Sequential edits to a nanobody against a bacterial DUF507 domain-containing protein

The target was a bacterial DUF507 domain-containing protein, with the sequence: MKLSKERVAALSALLVDKLTADGMIEPVGERKALVASLERVVTDELSVEDRINAQAKELMGKYEAEIARGHMDEHQVFLMIKKQLVKDKDAIL
The starting binder was a nanobody, numbered here sequentially along its chain: QVQLQESGGGLVQAGGSLRLSCAASGRSIIILSMGWYRQAPGKERELVATISFDGTTNYADSVRGRFTIARDNAKNTVYLQMNSLNPEDTAVYYCNAIVLGGPDIGIAEYWGQGTQVTVSS

Structure prediction before any mutation:
């Protein structure tokens, strides 16, 4: 995870406050509980993306020779690998 | 697994043209790149042209301006239009594909069996 726990907590609190002020949400319970729930969801989602990025980088290294022979844009290959990994995430993660 | 089927080779007079095609078949395949390599008798296999999934092409210097590679994504087929052929182009031409997929997500390289191109003087 690239964001610190404190930064995720601060972002989560800001989002709850902003969405509440804009009328997009209406908290039913305690604000702290809502902020904690959002913090957990954000942390989990960032962890999934980090794992997929790491897997894609590993595959780029493992198949470097094959990728080079195709004379391909490495960034576009990386994105294609990520797309395939995301498609399989329910079976792998 | 992927199967590559080449066609379009044959005998042609110098200055003539040929069009090679290569169809890729297989279940649930994502083709990252297709291309053509050639091997003349007594020589190493060499790159001729490639086309990637984003349309980027690459050509060997010896064929640039004479050969054109193109792809039909709907048919998973690559074509090599060869113009202004000379006897030095005589070789077995092999289709190549770089494919993403499989039971474990990976990248694999596949080759066709080759098609003979002979350019007479």

The interfaces were generated by a model and the binding effects predicted by scoring them; nothing was measured.

1. The first trial combined two edits, Ser28→Asn in CDR1 and Gly106→Arg in CDR3. On this prediction, the pair would make binding stronger than that of the starting design. Neither new side chain explained this directly: residue 28 had no lasting contact with the target before or after, and residue 106 stayed only at the margin of the target's Tyr63. The differences lay elsewhere in the binder. Ile30 now packed against the target's Met80, Phe53 against Met72 and Ile105 against Leu59, while the side chain of Tyr37 lost its hydrogen bond to the backbone of Arg69. The added nonpolar contacts may have outweighed that loss, although the trial could not divide the credit between the two edits. Both were carried forward, and the double variant became the baseline.

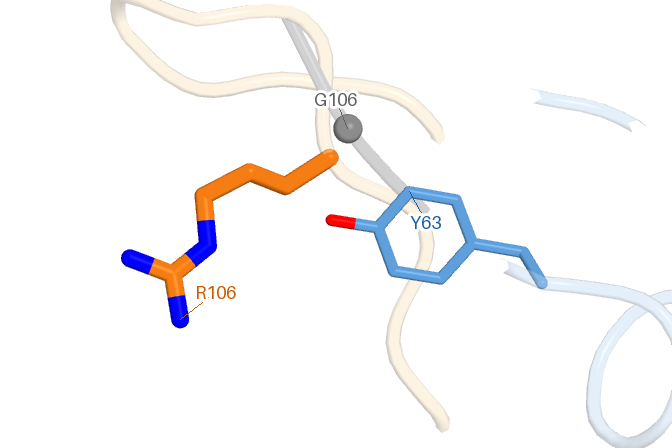
Close-up of Gly106→Arg near the target's Tyr63, with the old side chain in gray, the new one in orange and the target residue in blue. The close-ups each come from a single predicted structure, whose polar contacts are dashed; a bond that most other predictions lack is treated as absent in the text.

2. The second trial made one edit, Gly101→Phe, in CDR3. With Phe101 in place, the baseline was predicted to be outperformed as a binder of the target. The contacts offered no explanation. Gly101 had no lasting contact with the target, Phe101 made none either, and no other contact was seen to change. An aromatic ring had replaced a residue with no side chain, so an effect within the binder's own loop is conceivable, but the model gave no direct evidence of one. Phe101 was kept, and the new design became the baseline.

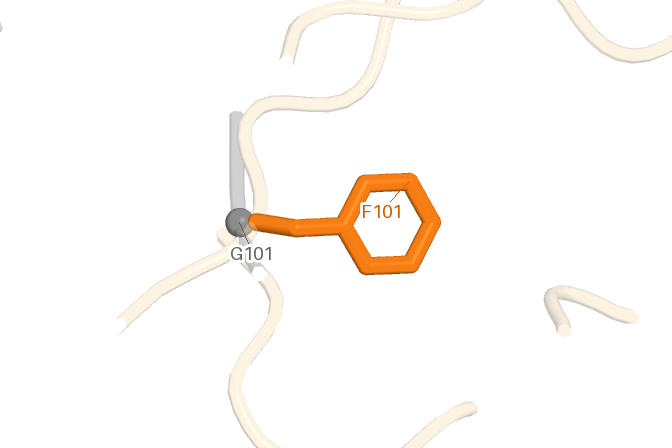
Close-up of Gly101→Phe, where no target residue lies close enough to be drawn.

3. The third trial joined four edits: Ile30→Thr in CDR1, and Pro103→Gly, Ile105→Val and Glu109→Ile in CDR3. The variant was scored against the baseline, and its predicted binding was judged better. Thr30 had only slight contact with Met80 and Gln84, where Ile30 had packed on Met80. Gly103 formed a hydrogen bond from its backbone to Asp88, a residue that Pro103 had merely approached. Val105 kept its packing on Leu59 and Leu85 but gave up Gln84. At position 109 a salt bridge with Arg69 was exchanged for packing on Glu66 and Arg69. Beyond the edited positions, Ile98 packed on Arg69 and Met72 and Leu100 on Met80, whereas Ser33 lost its contacts with Gly70, including a side-chain hydrogen bond to that residue's backbone. The new backbone hydrogen bond and the added packing may have contributed, but four simultaneous edits leave their separate effects unknown. All four were carried forward in the new baseline.

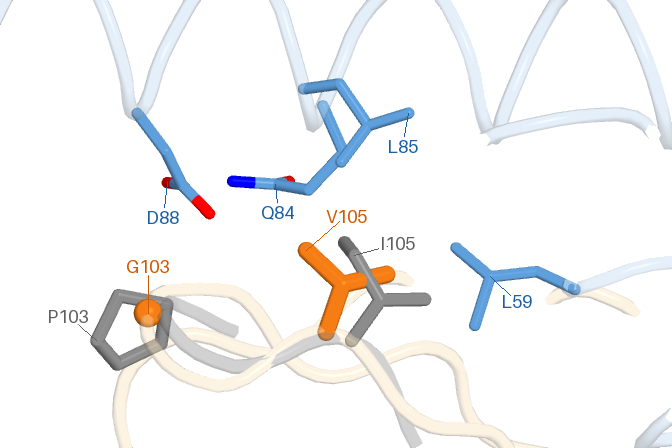
Close-up of Ile105→Val and Pro103→Gly beside the target's Leu59, Gln84, Leu85 and Asp88.

4. The fourth trial tested Phe53→Tyr in CDR2 alone. Against the target, the variant was predicted to perform about on par with the baseline. Phe53 had packed on Met72, Gln76, Val77 and Met80; of these, Tyr53 kept only Met80. In return, Ser33 packed on Gly70 again, and its side chain recovered the hydrogen bond to the Gly70 backbone. These gains may have offset the lost packing. The two aromatic residues differ by a single hydroxyl group, and the prediction did not separate them. The baseline was left unchanged, with Phe53.

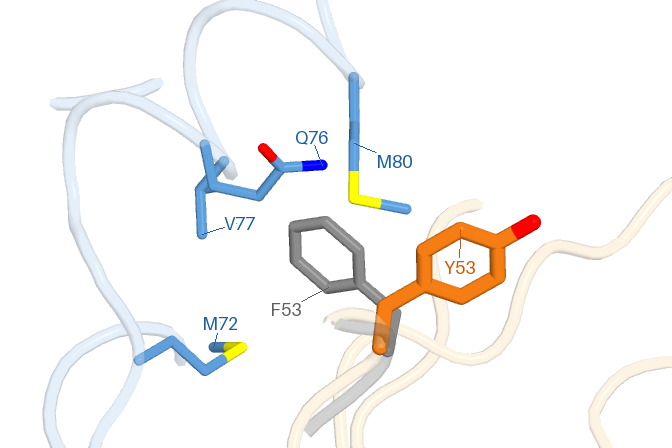
Close-up of Phe53→Tyr beside the target's Met72, Gln76, Val77 and Met80.

5. The fifth trial paired two CDR3 edits, Ile98→Phe and Gly102→Pro. With both tried together, binding to the target dropped sharply, per the model. Phe98 touched more of the target than Ile98 had, adding Glu66 and Gly70 to Arg69 and Met72. Pro102, like Gly102, stayed at the edge of Gln84 and Asp88. Meanwhile Phe53 lost its packing on Met72 and Val77, and Ile109 its packing on Arg69. The bulkier ring at position 98 may have gained its own contacts at its neighbours' expense, though the proline could equally have contributed. Neither edit was kept.

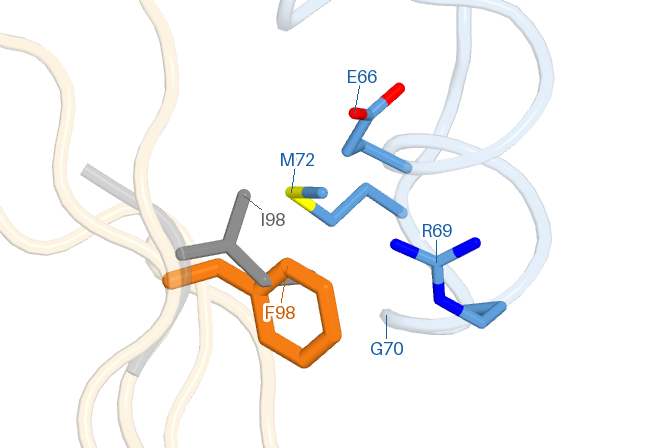
Close-up of Ile98→Phe beside the target's Glu66, Arg69, Gly70 and Met72.

6. The sixth trial made four edits: Leu32→Phe in CDR1, and Phe101→Leu, Gly103→Ala and Ile107→Asn in CDR3. Given these, the variant was expected to fall far short of the baseline in binding the target. The model could not place this variant on the target with confidence, so its new contacts could not be read. In the baseline, Leu32 packed on Met72 and Met80, Phe101 came only marginally near Gln84, the Gly103 backbone was hydrogen-bonded to Asp88, and Ile107 packed on Tyr63, Glu66 and Ile67. Asparagine is polar and would be a poor substitute for isoleucine against Tyr63 and Ile67, which is one possible reason among four edits. The baseline stood.

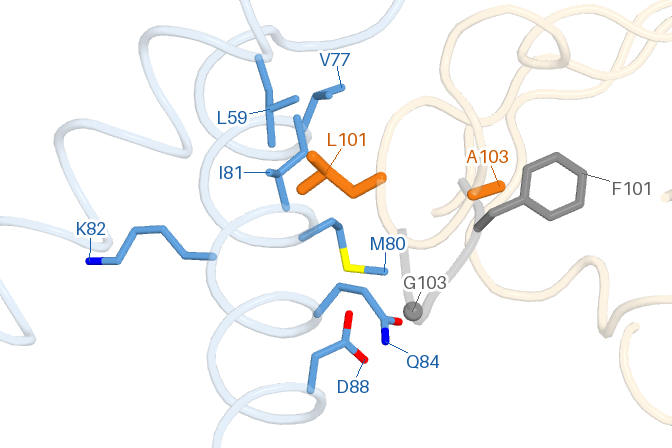
Close-up of Phe101→Leu and Gly103→Ala, laid onto the earlier design's pose, beside the target's Leu59, Val77, Met80, Ile81, Lys82, Gln84 and Asp88.

7. The seventh trial combined Thr30→Gln in CDR1, Asn58→Leu in CDR2, and Arg106→Leu and Ile107→Phe in CDR3. On this prediction, the four edits would make binding much weaker. Again no reliable placement emerged. The baseline contacts at stake were the slight ones of Thr30 with Met80 and Gln84, the packing of Asn58 on His71 and of Arg106 on Tyr63, and that of Ile107 on Tyr63, Glu66 and Ile67. Phe107 was nonpolar, so loss of polarity match cannot be the reason there; its greater size might be, but the trial did not isolate it. The baseline was retained.

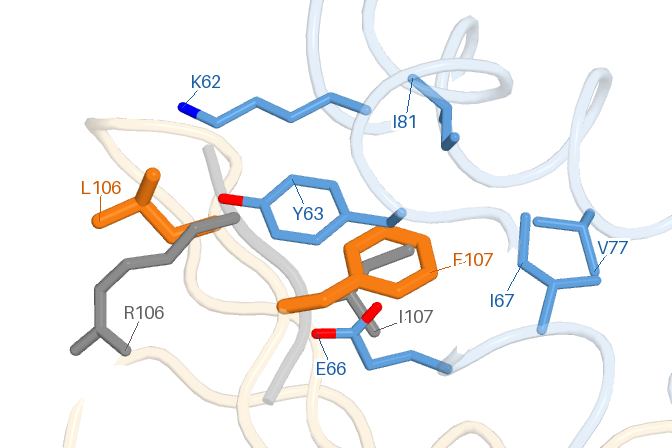
Close-up of Ile107→Phe and Arg106→Leu beside the target's Lys62, Tyr63, Glu66, Ile67, Val77 and Ile81.

8. The eighth trial joined Phe53→Tyr and Asn58→Ser in CDR2 with Gly102→Asn and Ile109→Arg in CDR3. With all four in place, the baseline was predicted to remain by far the better binder of the target. Several contacts looked favourable: Asn102 packed on Gln84 and hydrogen-bonded with it, Ser58 still packed on His71, and Ser33 regained its side-chain hydrogen bond to the Gly70 backbone. Tyr53 kept only Met80, as it had when tested alone without a clear penalty. However, Arg109 lay against the target's Arg69, and the Gly103 backbone lost its hydrogen bond to Asp88. Repulsion between the two positive charges is a plausible cause, though not an isolated one. None of the edits was adopted.

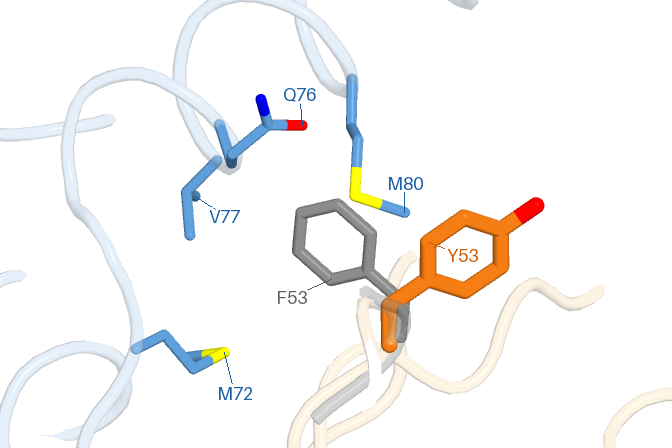
Close-up of Phe53→Tyr, as made in this combination, beside the target's Met72, Gln76, Val77 and Met80.

9. The ninth trial made two neighbouring CDR1 edits, Leu32→Arg and Ser33→Gly. The variant was scored against the baseline, and its predicted binding was judged far worse. The model gave no dependable position for either new residue. In the baseline, Leu32 packed on Met72 and Met80, and Ser33 on Met72. A charged arginine would be expected to suit two methionines less well than leucine did, but the loss of the serine side chain was tested at the same time. The baseline was unchanged.

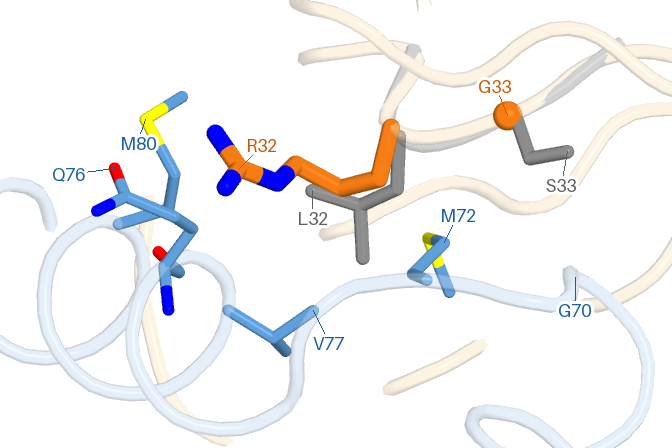
Close-up of Leu32→Arg and Ser33→Gly, laid onto the earlier design's pose, beside the target's Gly70, Met72, Gln76, Val77 and Met80.

10. The tenth trial paired Gly102→Glu with Val105→Ile, both in CDR3. Against the target, the variant was predicted to perform far worse than the baseline. Glu102 packed on Gln84, and Ile105 reached Gln84 and Asp88 as well as Leu59 and Leu85. Even so, Leu100 lost its packing on Met80 and Ile81, the Gly103 backbone lost its hydrogen bond to Asp88, and the binder's Asp54 came near the target's Asp73, a like charge. Placing the negative Glu102 in a region that includes Asp88 may have been unfavourable. Isoleucine had occupied position 105 in earlier baselines, but the effect of restoring it was not separated here. Both edits were dropped.

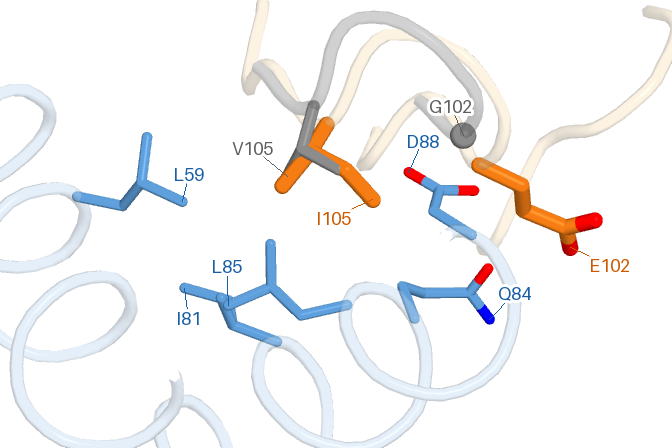
Close-up of Val105→Ile and Gly102→Glu beside the target's Leu59, Ile81, Gln84, Leu85 and Asp88.

11. The eleventh trial tested Ile98→Asp in CDR3 alone. With this edit tried, binding to the target fell steeply, per the model. Asp98 formed a salt bridge with Arg69 and still packed on Met72. Tyr37 and Asn96 gained hydrogen bonds with Arg69, and the Ser33 side chain gained one to the Gly70 backbone. Against this, Phe53 lost its packing on Met72, Gln76 and Val77. The new polar contacts evidently did not compensate in the prediction, perhaps because a charged group had replaced a nonpolar one beside Met72. Ile98 stayed in the baseline.

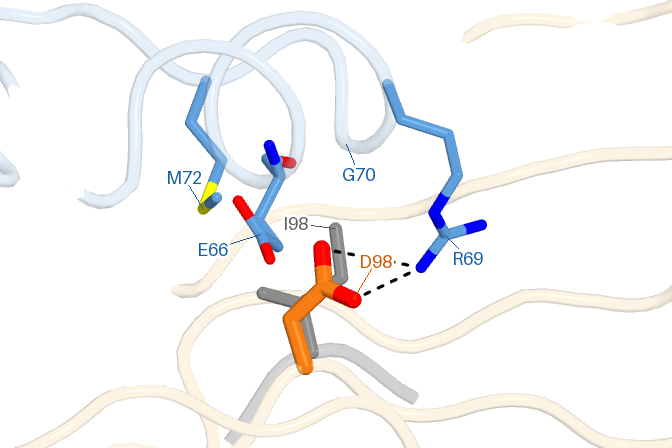
Close-up of Ile98→Asp beside the target's Glu66, Arg69, Gly70 and Met72.

12. The twelfth trial combined Asn28→Gly in CDR1, Asn58→Met in CDR2, and Gly102→Ser and Gly103→Asn in CDR3. Given these edits, the variant was expected to fall well short of the baseline in binding the target. Gly28 lost a marginal contact with Gln84, while Met58 packed on His71 as Asn58 had. The Ser102 backbone formed a hydrogen bond to Gln84, but Asn103 only skirted Asp88, without the backbone hydrogen bond made by Gly103. Val105 gained packing on Gln84, Leu100 lost Ile81, and the Ser33 side chain bonded to the Gly70 backbone. Loss of the Asp88 hydrogen bond may have mattered, but no single edit could be blamed. The baseline was kept.

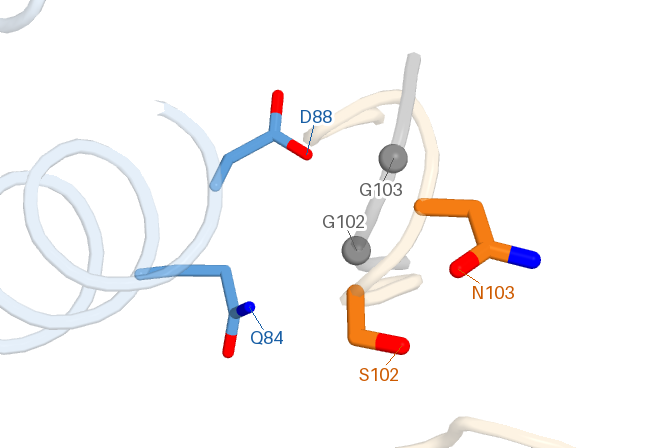
Close-up of Gly102→Ser and Gly103→Asn beside the target's Gln84 and Asp88.

13. The thirteenth trial paired Leu32→Ile in CDR1 with Leu100→Ala in CDR3. On this prediction, the two edits would make binding much weaker. The variant had no trustworthy placement from which to read contacts. Leu32 had packed on Met72 and Met80, and Leu100 on Met80 and Ile81. Alanine offers much less nonpolar surface than leucine, which may account for part of the drop, but the share due to Ile32 is unknown. Both leucines were retained.

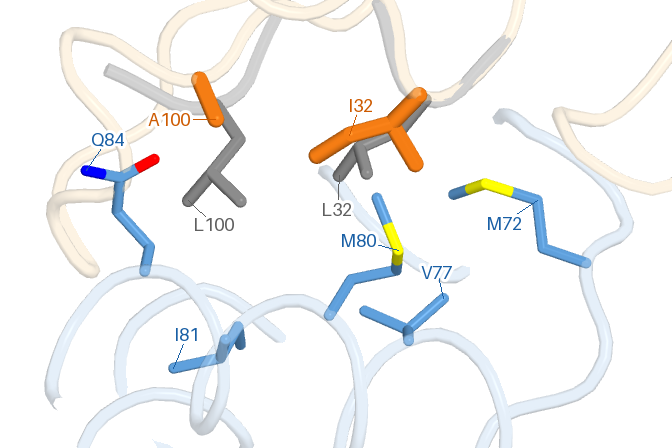
Close-up of Leu32→Ile and Leu100→Ala, laid onto the earlier design's pose, beside the target's Met72, Val77, Met80, Ile81 and Gln84.

14. The fourteenth trial tested Leu32→Trp in CDR1 alone. With Trp32 in place, the baseline was predicted to remain much the better binder of the target. The model again failed to settle on a pose, so the fate of the contacts with Met72 and Met80 could not be followed. Tryptophan is far larger than leucine, and its bulk may not have fitted there. As a single edit, it tied the predicted loss to position 32. Leu32 remained in the baseline.

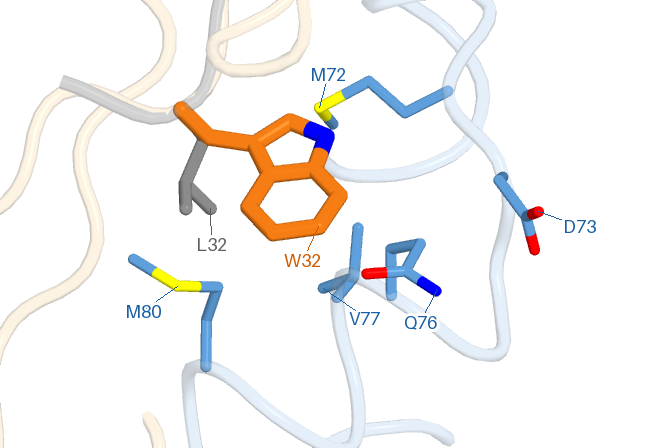
Close-up of Leu32→Trp, laid onto the earlier design's pose, beside the target's Met72, Asp73, Gln76, Val77 and Met80.

15. The fifteenth trial made one CDR3 edit, Ile109→Glu, which put back the residue of the starting design. The variant was scored against the baseline, and its predicted binding was judged about equivalent. Glu109 restored the salt bridge with Arg69 and still packed on it, but gave up Glu66. Ser33 regained its packing on Gly70 and its side-chain hydrogen bond to that backbone, while Ile98 lost its packing on Arg69 and Met72. The opposite charges of Glu109 and Arg69 may have balanced the lost packing. The baseline kept Ile109.

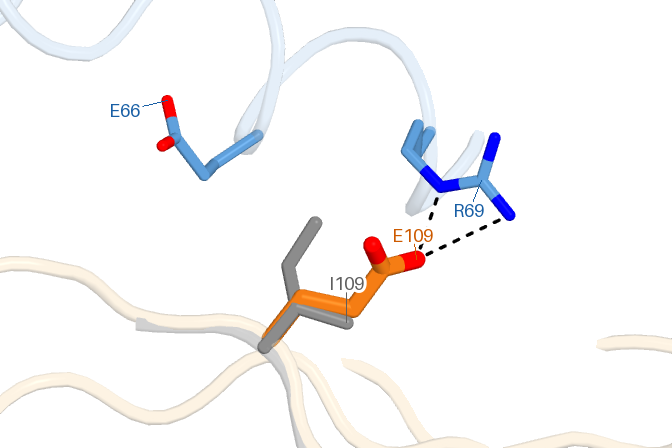
Close-up of Ile109→Glu beside the target's Glu66 and Arg69.

16. The sixteenth trial paired two CDR2 edits, Ser52→Ala and Asn58→Val. Against the target, the variant was predicted to perform about on par with the baseline. Ala52 stayed on the fringe of Gly70 and Met72, much as Ser52 had near Met72, and Val58 packed on His71 as Asn58 had. The nearly unchanged contacts agree with the result, and suggest that packing on His71 did not require a polar side chain. The edits were not adopted.

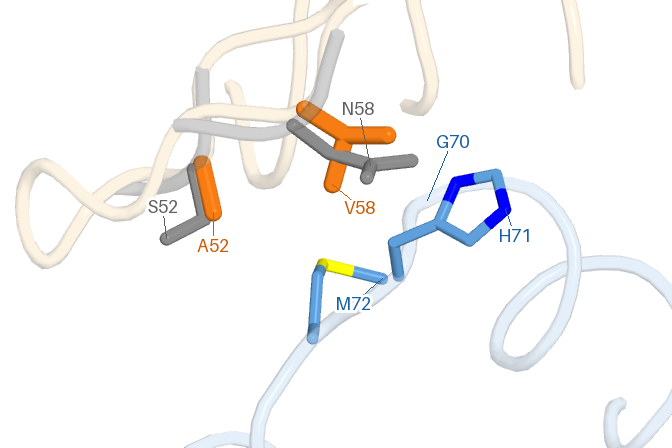
Close-up of Asn58→Val and Ser52→Ala beside the target's Gly70, His71 and Met72.

The overall best design was therefore the one from the third trial, carrying Ser28→Asn, Ile30→Thr, Gly101→Phe, Pro103→Gly, Ile105→Val, Gly106→Arg and Glu109→Ile. It was predicted to bind far better than the starting design, with moderate confidence in its modelled interface. Its sequence was: QVQLQESGGGLVQAGGSLRLSCAASGRNITILSMGWYRQAPGKERELVATISFDGTTNYADSVRGRFTIARDNAKNTVYLQMNSLNPEDTAVYYCNAIVLFGGDVRIAIYWGQGTQVTVSS

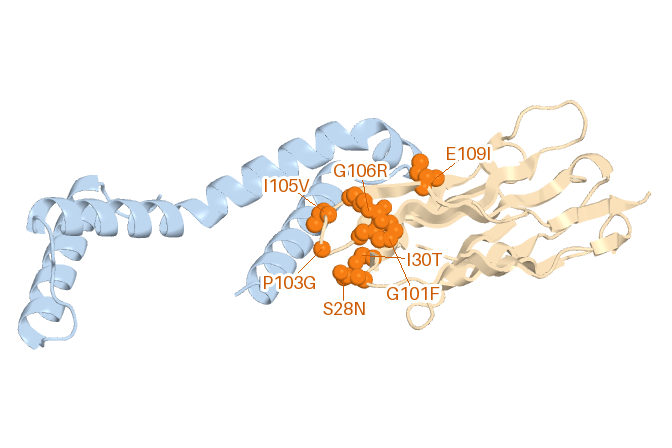
The whole final complex, with the target in pale blue, the binder in pale orange and the side chains that differ from the start shown as orange spheres.

What this target wants from a binder, on these predictions, is a mainly nonpolar surface of well-chosen size. The clearest evidence was at positions 32 and 98. Leucine was favored at 32, against Met72 and Met80: tryptophan alone was predicted to be far worse, and phenylalanine, arginine and isoleucine appeared only in combinations that fared badly. Isoleucine was favored at 98, where aspartate alone was costly despite its salt bridge with Arg69; phenylalanine also failed there, but alongside another edit.

The predictions also favor keeping Leu100 against Met80 and Ile81, and Ile107 against Tyr63, Glu66 and Ile67, though their replacements were never tested alone. At 105, valine supplied compact packing on Leu59 and Leu85, but its advantage over isoleucine remains unproven. Position 53 accepted phenylalanine or tyrosine. Position 58 seemed tolerant: valine matched asparagine when paired with Ser52→Ala, and the poor results with other residues there came in larger combinations.

Glycine is the cautious choice at 102 and 103. Every replacement at 102 (proline, asparagine, glutamate, serine) belonged to a combination that scored far worse, and the backbone hydrogen bond from Gly103 to Asp88 was absent in several of these. Near Arg69, position 109 can be isoleucine or glutamate, while arginine is best avoided, since it would set like charges together. Phe101 was favored without a visible reason. More broadly, the predictions advise against trading nonpolar packing for new polar contacts, and against assuming that a larger side chain, or a longer list of contacts, means stronger binding.